# Binder edits at the interface with a Bradyrhizobium DUF2441 protein

The target is a DUF2441 domain-containing protein from Bradyrhizobium.

Target sequence: MTVENGSTVQVPAVKFLKQVQAGNINCPTLPTVAAEVAQHYVMLCRELIMEEIRLAEFKGEPPSRQRCLFACETVEEARYWKQLVGPGSTICELTCTGTIHRVDASLLLGDSEPLSVTRERARNYWRGEAGESPQWETLFVGEAKVTAIGL

Starting minibinder: MIKLYWIYSEEEQKLAELMEKALEEMGIDPEKYIGAKVTTLDGETKDLASYRTLQYALGWFSFKAN

Backbone model:
């Protein structure tokens, strides 16, 4: 993989940073890139703990974040998440048959913390508990039909 | 039957397809990351993997270079 100016690049993050350290790649935006790499691994660690807790303490019964469709129960929730995805996204209405689990994504903070705190956040998330400023998402596994677009 | 709202992004879908192809090239079955089948207005049925989930499965990092 190559780094392209102004383009999204898909690389193994540690391999990229080692190439910069070795002087093989010039990265003028290194502080921003390093922060993004750190954030990625904090989020990866959290996702692995989320799945661990789901399996160990919730019998694997809620849909897994690793095998689901992320959806919203209301148009207002969808408008919030559309802002984060970007202006090129659209809201689709689905009629669904399957399993859902409504959870608060605000419990998935993007900063480092002791792993015991991360595990407790995972338990609260899988319980469906609300944080102080909830950002509701719904995990869906099953079959769906699009019934409207451009909402 | 349950009504839900889904945020569709063509950009994220294209990235997901690229990541699915990468998983296949590594000998990893992308079906492991598919939880939903979605039928579009034109009647076509698609197996959808989450872009975010595939990114973690591959251990890839995406960034925008200057």
């Amino acid at each position: 993989m190559t780094v392209e100016n102004g383009s999204t690049v898909q690389v193994p993050a540690v391999k990229f940073l080692k190439q910069v350290q070795a002087g093989n790649i010039n990265c003028p935006t290194l502080p921003t890139v390093a922060a993004e790499v750190a954030q990625h691994y904090v989020m990866l660690c959290r996702e692995l703990i989320m799945e661990e807790i789901r399996l160990a303490e919730f019998k694997g019964e809620p849909p897994s974040r690793q095998r689901c469709l992320f959806a919203c129960e209301t148009v207002e929730e969808a408008r919030y998440w559309k802002q984060l995805v970007g202006p090129g996204s659209t809201i689709c209405e689905l009629t669904c048959t399957g399993t859902i689990h409504r959870v608060d994504a605000s419990l998935l903070l993007g900063d480092s913390e002791p792993l015991s705190v991360t595990r407790e956040r995972a338990r609260n998330y899988w319980r469906g508990e609300a944080g102080e400023s909830p950002q509701w998402e719904t995990l869906f596994v099953g079959e769906a039909k699009v019934t409207a677009i451009g909402l | 039957m349950i009504k839900l709202y889904w945020i569709y992004s063509e950009e994220e879908q294209k990235l997901a397809e690229l990541m699915e192809k990468a998983l296949e090239e590594m000998g990893i079955d992308p079906e492991k990351y598919i939880g939903a089948k979605v039928t579009t207005l034109d009647g076509e049925t698609k197996d959808l993997a989450s872009y975010r989930t595939l990114q973690y499965a591959l251990g890839w990092f995406s960034f925008k270079a200057n």

Every structure and outcome described here comes from computation, and none has been measured.

## Strands 1 and 4, and the loop beside target Arg67

The first variant is Trp6→Glu/Ile34→Trp/Ser62→Pro. In the binder's strand 1, Trp6 lies against target Leu69, Cys92 and Leu94. The loop backbone at Ile34 hydrogen-bonds to target Arg67, and Ser62 in strand 4 grazes target residues 8–10. The combination is predicted to weaken binding. Glu6 keeps its backbone pairing but packs only against target Leu69, and Trp34 loses the loop's bond. A charge on a hydrophobic patch and a proline within a strand are both plausible causes.

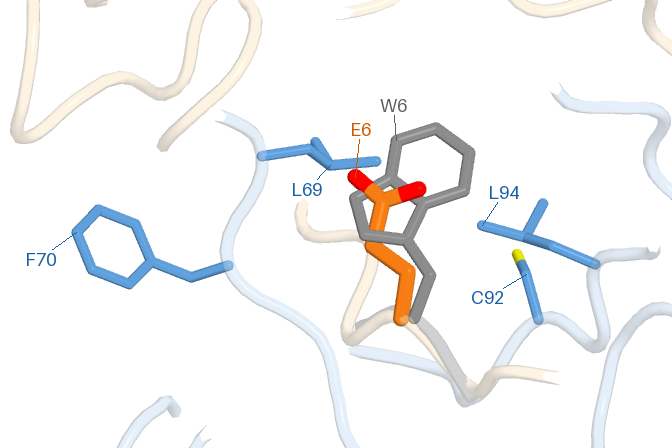
Trp6→Glu near target Leu69, Cys92 and Leu94, with the old side chain gray, the new one orange and target residues blue. The close-ups each come from a single predicted structure, whose polar contacts are dashed; some don't hold up in repeat predictions, and the text doesn't count them.

Next comes Leu4→Ala/Lys32→His/Phe61→His. Leu4 in strand 1 sits among target Ala71, Glu73, Cys96 and Phe140, the Lys32 backbone bonds to target Arg67, and Phe61 in strand 4 covers target Ala13, Glu36, Val37 and His40. The set is predicted to be neutral and is not kept. Ala4 gives up its packing and His61 covers less, but all three positions retain their backbone bonds, which may explain the tolerance.

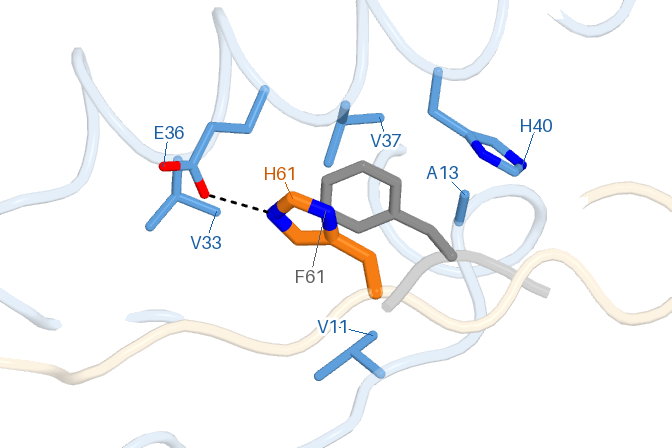
Phe61→His beside target Glu36, Val37 and His40.

Tyr33→Phe removes a hydroxyl from a loop residue that only brushes target Gln66 and Arg67. The modelled interaction is about as strong as before, and the starting sequence remains the working design. Phe33 is equally peripheral, suggesting that the hydroxyl contributes little.

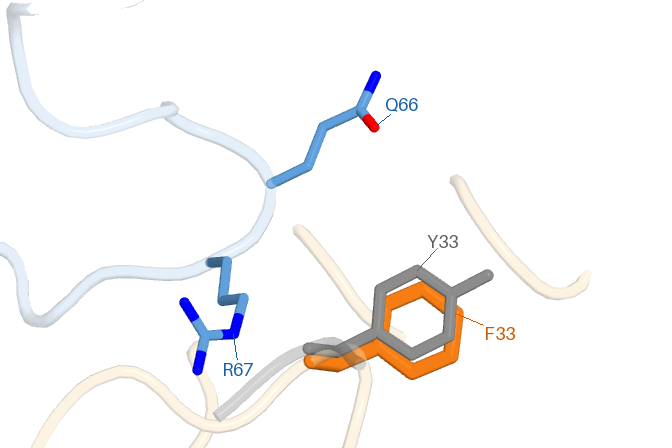
Tyr33→Phe beside target Gln66 and Arg67.

In helix 1, Glu12→Ala shortens a side chain that just reaches target Val85. Predicted binding is essentially unchanged, so Glu12 stays. Ala12 makes no lasting contact, and there was probably little to lose.

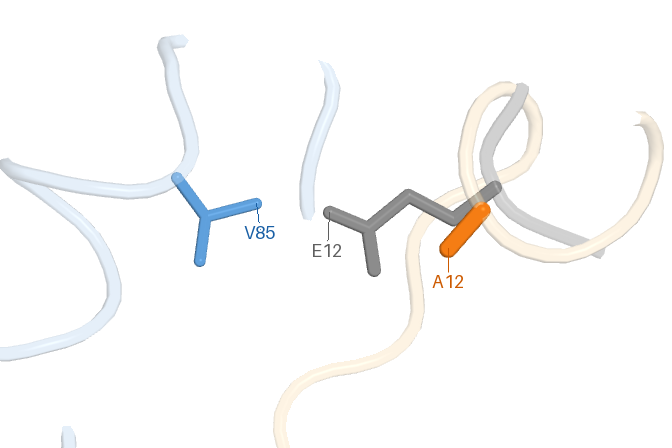
Glu12→Ala near target Val85.

Lys3→His/Thr53→Asp/Phe61→Tyr alters Lys3, which forms a salt bridge with target Glu93; Thr53 in helix 2, which bonds to the backbone of target Arg65; and the Phe61 ring against the target helix. This variant is predicted to be neutral and is set aside. The first two interactions disappear, while Tyr61 gains a hydrogen bond to target Glu36, so losses and gains may cancel.

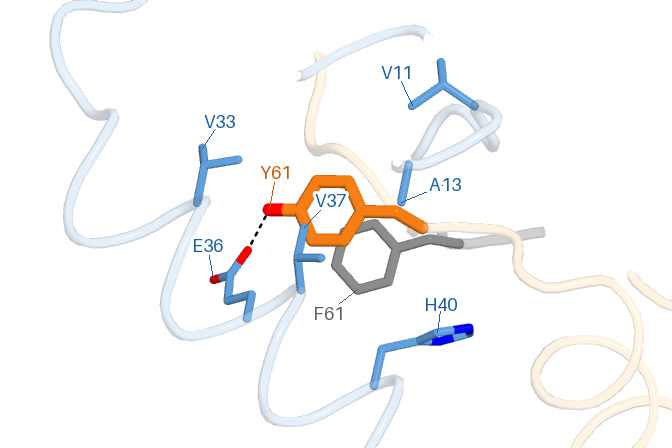
Phe61→Tyr among target Ala13, Val33, Glu36 and Val37.

Leu4→Trp/Tyr33→Glu/Ala65→Glu changes the leucine beside target Phe140, the loop tyrosine near target Arg67, and Ala65, whose backbone pairs with target Gly6 and Ser7. It is predicted to destabilize the complex severely. Trp4 trades target Ala71 and Phe140 for Cys72, Ile100 and Thr138, binder Ile2 loses its hold on target Cys96 and Ile100, and Glu65 loses its pairing. The bulky indole may crowd out Ile2, although either glutamate could share the blame.

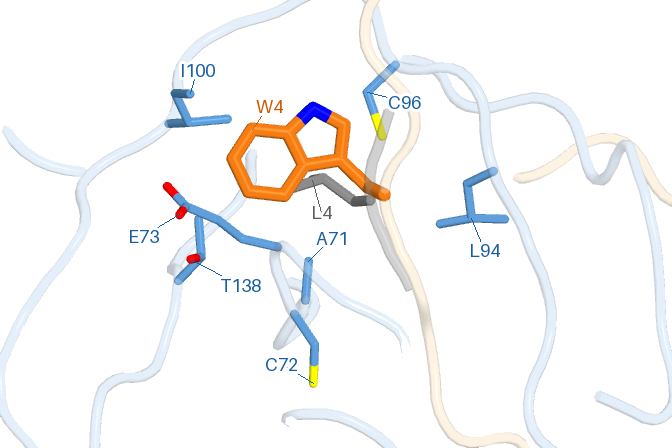
Leu4→Trp among target Cys72, Glu73, Cys96, Ile100 and Thr138.

## Strand 4 against the target helix

Leu15→Pro/Tyr33→Arg/Phe61→Met involves a helix 1 leucine with no steady target contact, the peripheral loop tyrosine, and the ring on target Val37 and His40. The modelled interaction gets weaker. Met61 still touches both, but its backbone pairs with target Ala13 instead of Val11. That slip could be costly, as could a proline distorting helix 1.

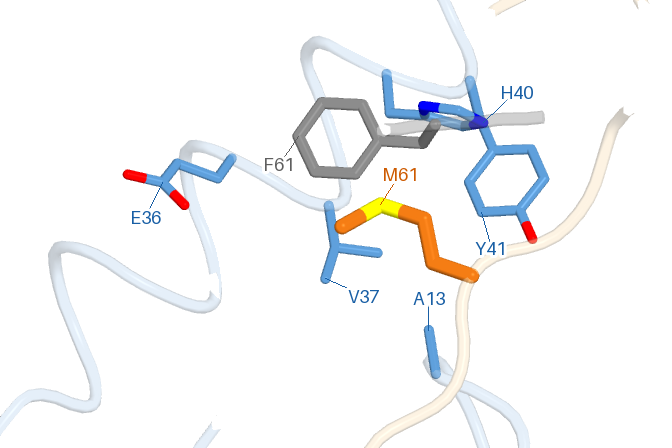
Phe61→Met near target Ala13, Val37, His40 and Tyr41, with the old binder superimposed on the new pose.

Phe61→Val alone replaces the ring that spans target Ala13, Glu36, Val37 and His40. The edit is predicted to strengthen binding and enters the working design. Val61 packs only against target Val37 and keeps the pairing with target Val11, while binder Gly59 gains a backbone bond to target Ala13. A compact, β-branched residue suits a strand, and here it probably lets the pairing extend further.

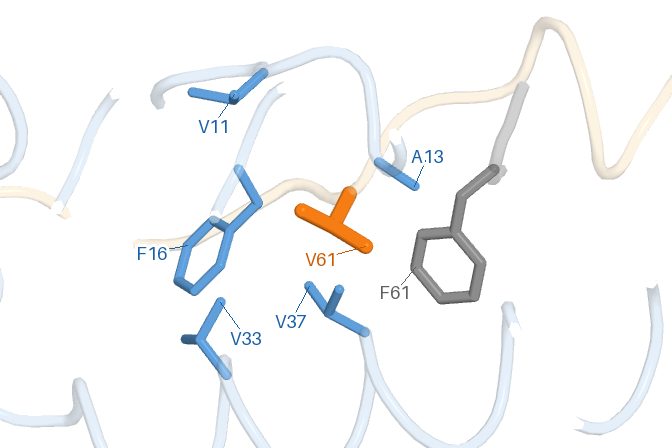
Phe61→Val near target Val11, Ala13 and Val37, with the old binder superimposed on the new pose.

## Strand 2 and the loop leading into it

Gly35→Pro changes a strand 2 residue whose backbone pairs with target Gly142. It is predicted to be deleterious. Pro35 keeps that bond and even adds packing against target Arg67, Cys68 and Leu69, so the contacts do not explain the result. Perhaps the ring restricts a backbone that needs glycine's freedom.

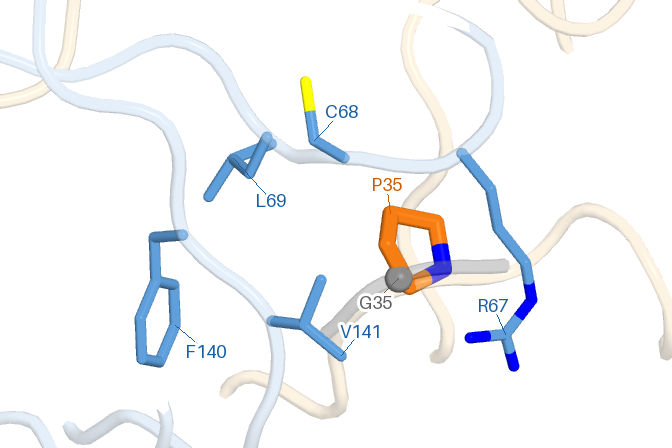
Gly35→Pro beside target Arg67, Cys68 and Leu69.

Tyr33→Phe returns, now alongside Val61, with the tyrosine still skimming target Gln66 and Arg67. Again the edit is predicted to be neutral and is left out. Phe33 makes the same glancing contacts.

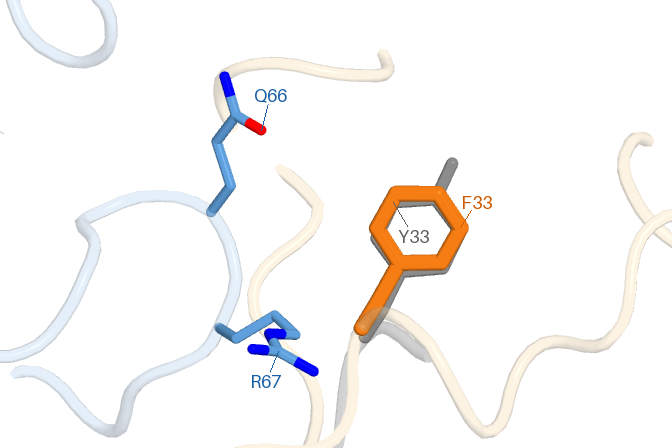
Tyr33→Phe with target Gln66 and Arg67.

Lys32→Gln/Tyr33→Phe/Val38→Ile combines that edit with changes to Lys32, bonded through its backbone to target Arg67, and Val38, which lightly touches target Leu69, Leu94, Ala144 and Val146. Together they are predicted to stabilize the complex, and all three are carried forward. The edited residues gain no contacts, but binder Ala57 now meets target Leu44, and binder Val61 meets target Phe16. The binder may be settling differently, though no single edit can take the credit.

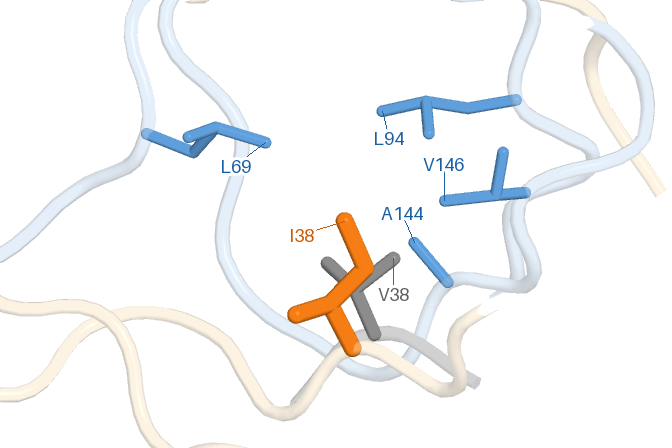
Val38→Ile near target Leu69, Leu94, Ala144 and Val146.

## Strands 2 and 3, and helix 2

Lys46→Ser alters a strand 3 residue with no persistent target contact. The modelled interaction weakens. Ser46 has no partner on the target either, yet binder Thr53, Ala57 and Val61 lose packing with target Glu47, Leu44 and Glu36, respectively. The effect is presumably indirect, perhaps through the binder's fold or charge.

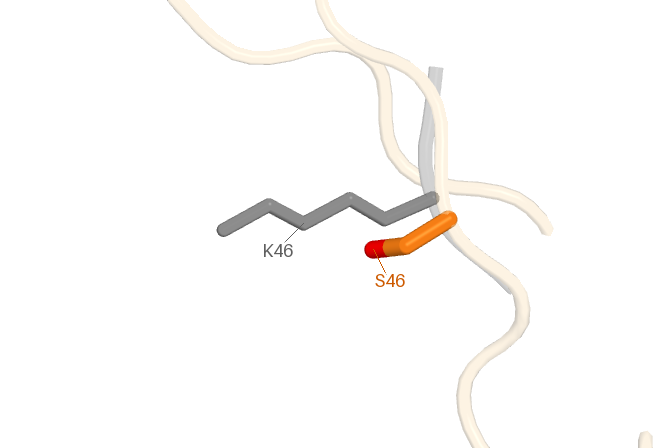
Lys46→Ser, with no target residue close enough to draw.

Gly35→Pro is applied to the updated working design, where the glycine still pairs with target Gly142. It is predicted to weaken binding here too. Pro35 touches target Arg67 and Cys68, while binder Ala36 comes off target Leu69 and Phe140. The earlier proline variant suffered without that loss, so backbone restriction remains the likelier common cause.

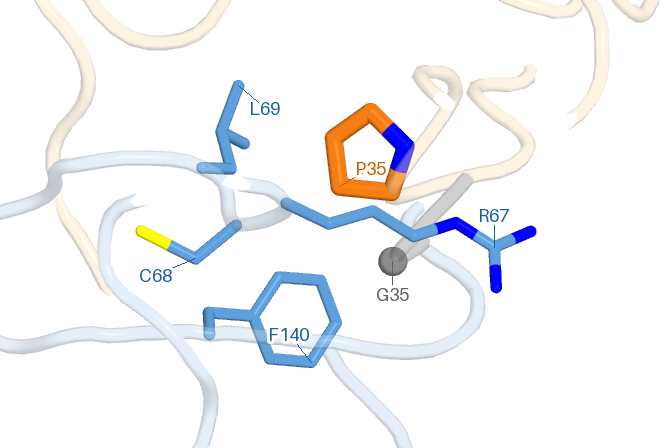
Gly35→Pro near target Arg67, Cys68, Leu69 and Phe140.

Thr53→Tyr enlarges a helix 2 residue that now rests against target Glu47 and Gln66 and hydrogen-bonds to the latter. The change is predicted to destabilize the complex. Tyr53 keeps both neighbours but loses the bond, and binder Ala57 and Val61 part from target Leu44 and Phe16. The ring may be too large to let this helix seat as before.

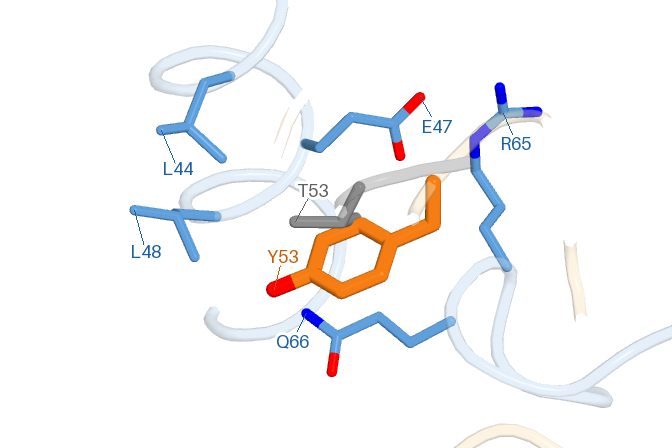
Thr53→Tyr among target Leu44, Glu47 and Gln66.

Leu18→Met/Ala22→Glu/Gly35→Pro changes two helix 1 residues that lack steady target contacts, plus the glycine opposite target Gly142. The variant is predicted to be deleterious. Met18 just reaches target Thr8, Glu22 finds no partner, and binder Ala36 again loses its packing. Given its behaviour alone, Pro35 is the main suspect.

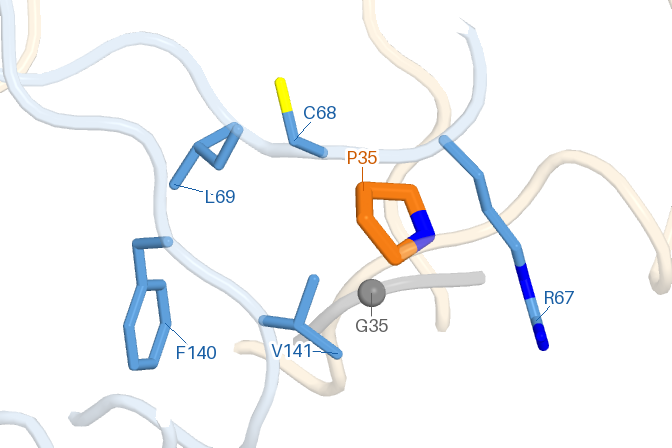
Gly35→Pro with target Arg67, Cys68, Leu69, Phe140 and Val141.

## The binder's terminal strands

In Leu18→Met/Gly35→Pro/Phe63→Tyr, two of those edits accompany one in strand 4, where Phe63 nestles among target Val9, Val11, Phe16, Ile25, Cys27 and Val33. The modelled interaction gets weaker. Tyr63 keeps its backbone pairing but loses target Ile25 and Cys27. A hydroxyl may suit this hydrophobic pocket poorly, but the proline could account for the result by itself.

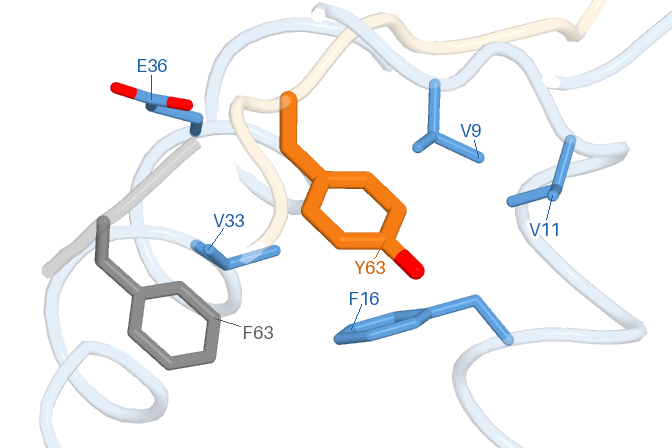
Phe63→Tyr among target Val9, Val11, Phe16 and Val33, with the old binder superimposed on the new pose.

Lys3→Leu/Gln55→Asn/Ala65→Ser replaces the salt-bridge partner of target Glu93, a glutamine grazing target His40, and the alanine paired with target Gly6 and Ser7. It is predicted to weaken binding greatly. Leu3 takes over the site of binder Leu4, and Met1 that of binder Ile2, indicating that the start of strand 1 slips by one residue. Asn55 changes little, and Ser65 bonds only to target Ser7. The likely problem is a second leucine competing for the same pocket, though that edit is not tested alone.

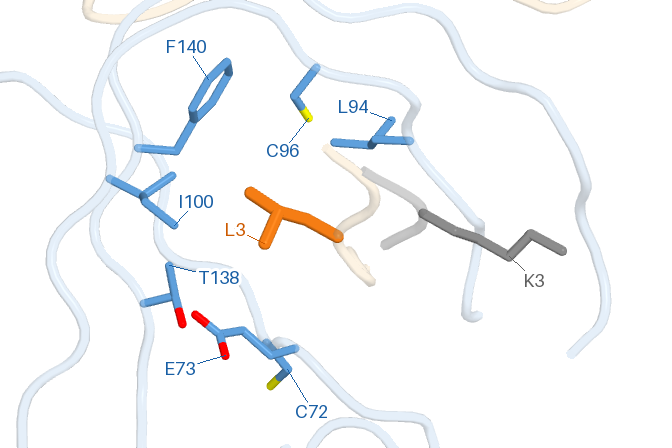
Lys3→Leu near target Glu73, Leu94, Cys96 and Phe140, with the old binder superimposed on the new pose.

Glu12→Arg/Gly35→Pro/Phe63→Tyr changes a glutamate that now has no steady target contact, the glycine paired with target Gly142, and the ring beside target Phe16. The set is predicted to destabilize the complex. Arg12 gains packing against target Val85, but Tyr63 again loses target Ile25 and Cys27. The new contact apparently cannot offset the proline and any cost of the tyrosine.

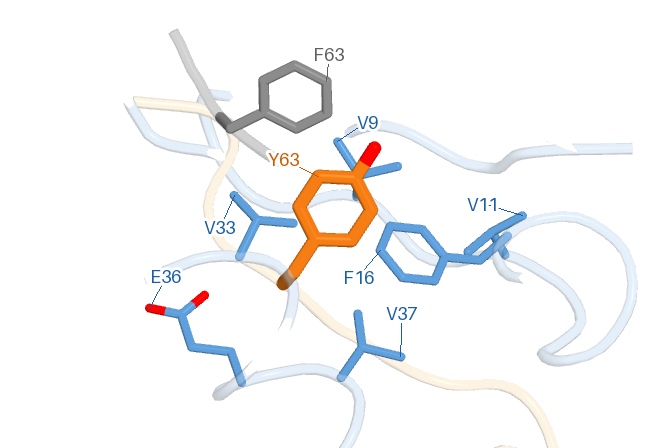
Phe63→Tyr near target Val9, Phe16, Val33 and Val37, with the old binder superimposed on the new pose.

## The whole interface

The best design carries Lys32→Gln/Tyr33→Phe/Val38→Ile/Phe61→Val. It is predicted to bind more strongly than the starting sequence, and its interface is modelled with confidence.

Final sequence: MIKLYWIYSEEEQKLAELMEKALEEMGIDPEQFIGAKITTLDGETKDLASYRTLQYALGWVSFKAN

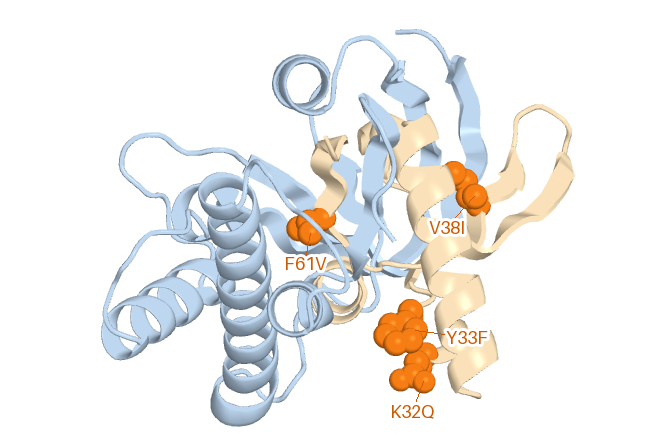
The final complex, with the target pale blue, the binder pale orange and side chains that differ from the start as orange spheres.

The predictions favor a binder that pairs its backbone with three stretches of the target: strand 1 with target Thr90 to Cys96, strand 2 with target Gly142 to Val146, and strand 4 and its preceding loop with target Gly6 to Ala13. Hydrophobic and aromatic side chains reinforce these seams, notably binder Ile2, Leu4, Tyr5, Trp6, Ile7, Ala36, Leu41 and Phe63, while binder Tyr56 and Ala57 cover the target helix around Leu44.

On the binder, the clearest preferences are compact valine at 61, glycine over proline at 35, small polar threonine over tyrosine at 53, and lysine over serine at 46, despite its lack of direct contact. Gln32, Phe33 and Ile38 are favored as a group. With less certainty, because the edits came in combinations, the predictions favor a polar residue at 3, nothing as bulky as tryptophan at 4, an aromatic rather than an acid at 6, and phenylalanine at 63. They argue against prolines in strands or helices, and against side chains that gain packing at the expense of backbone pairing.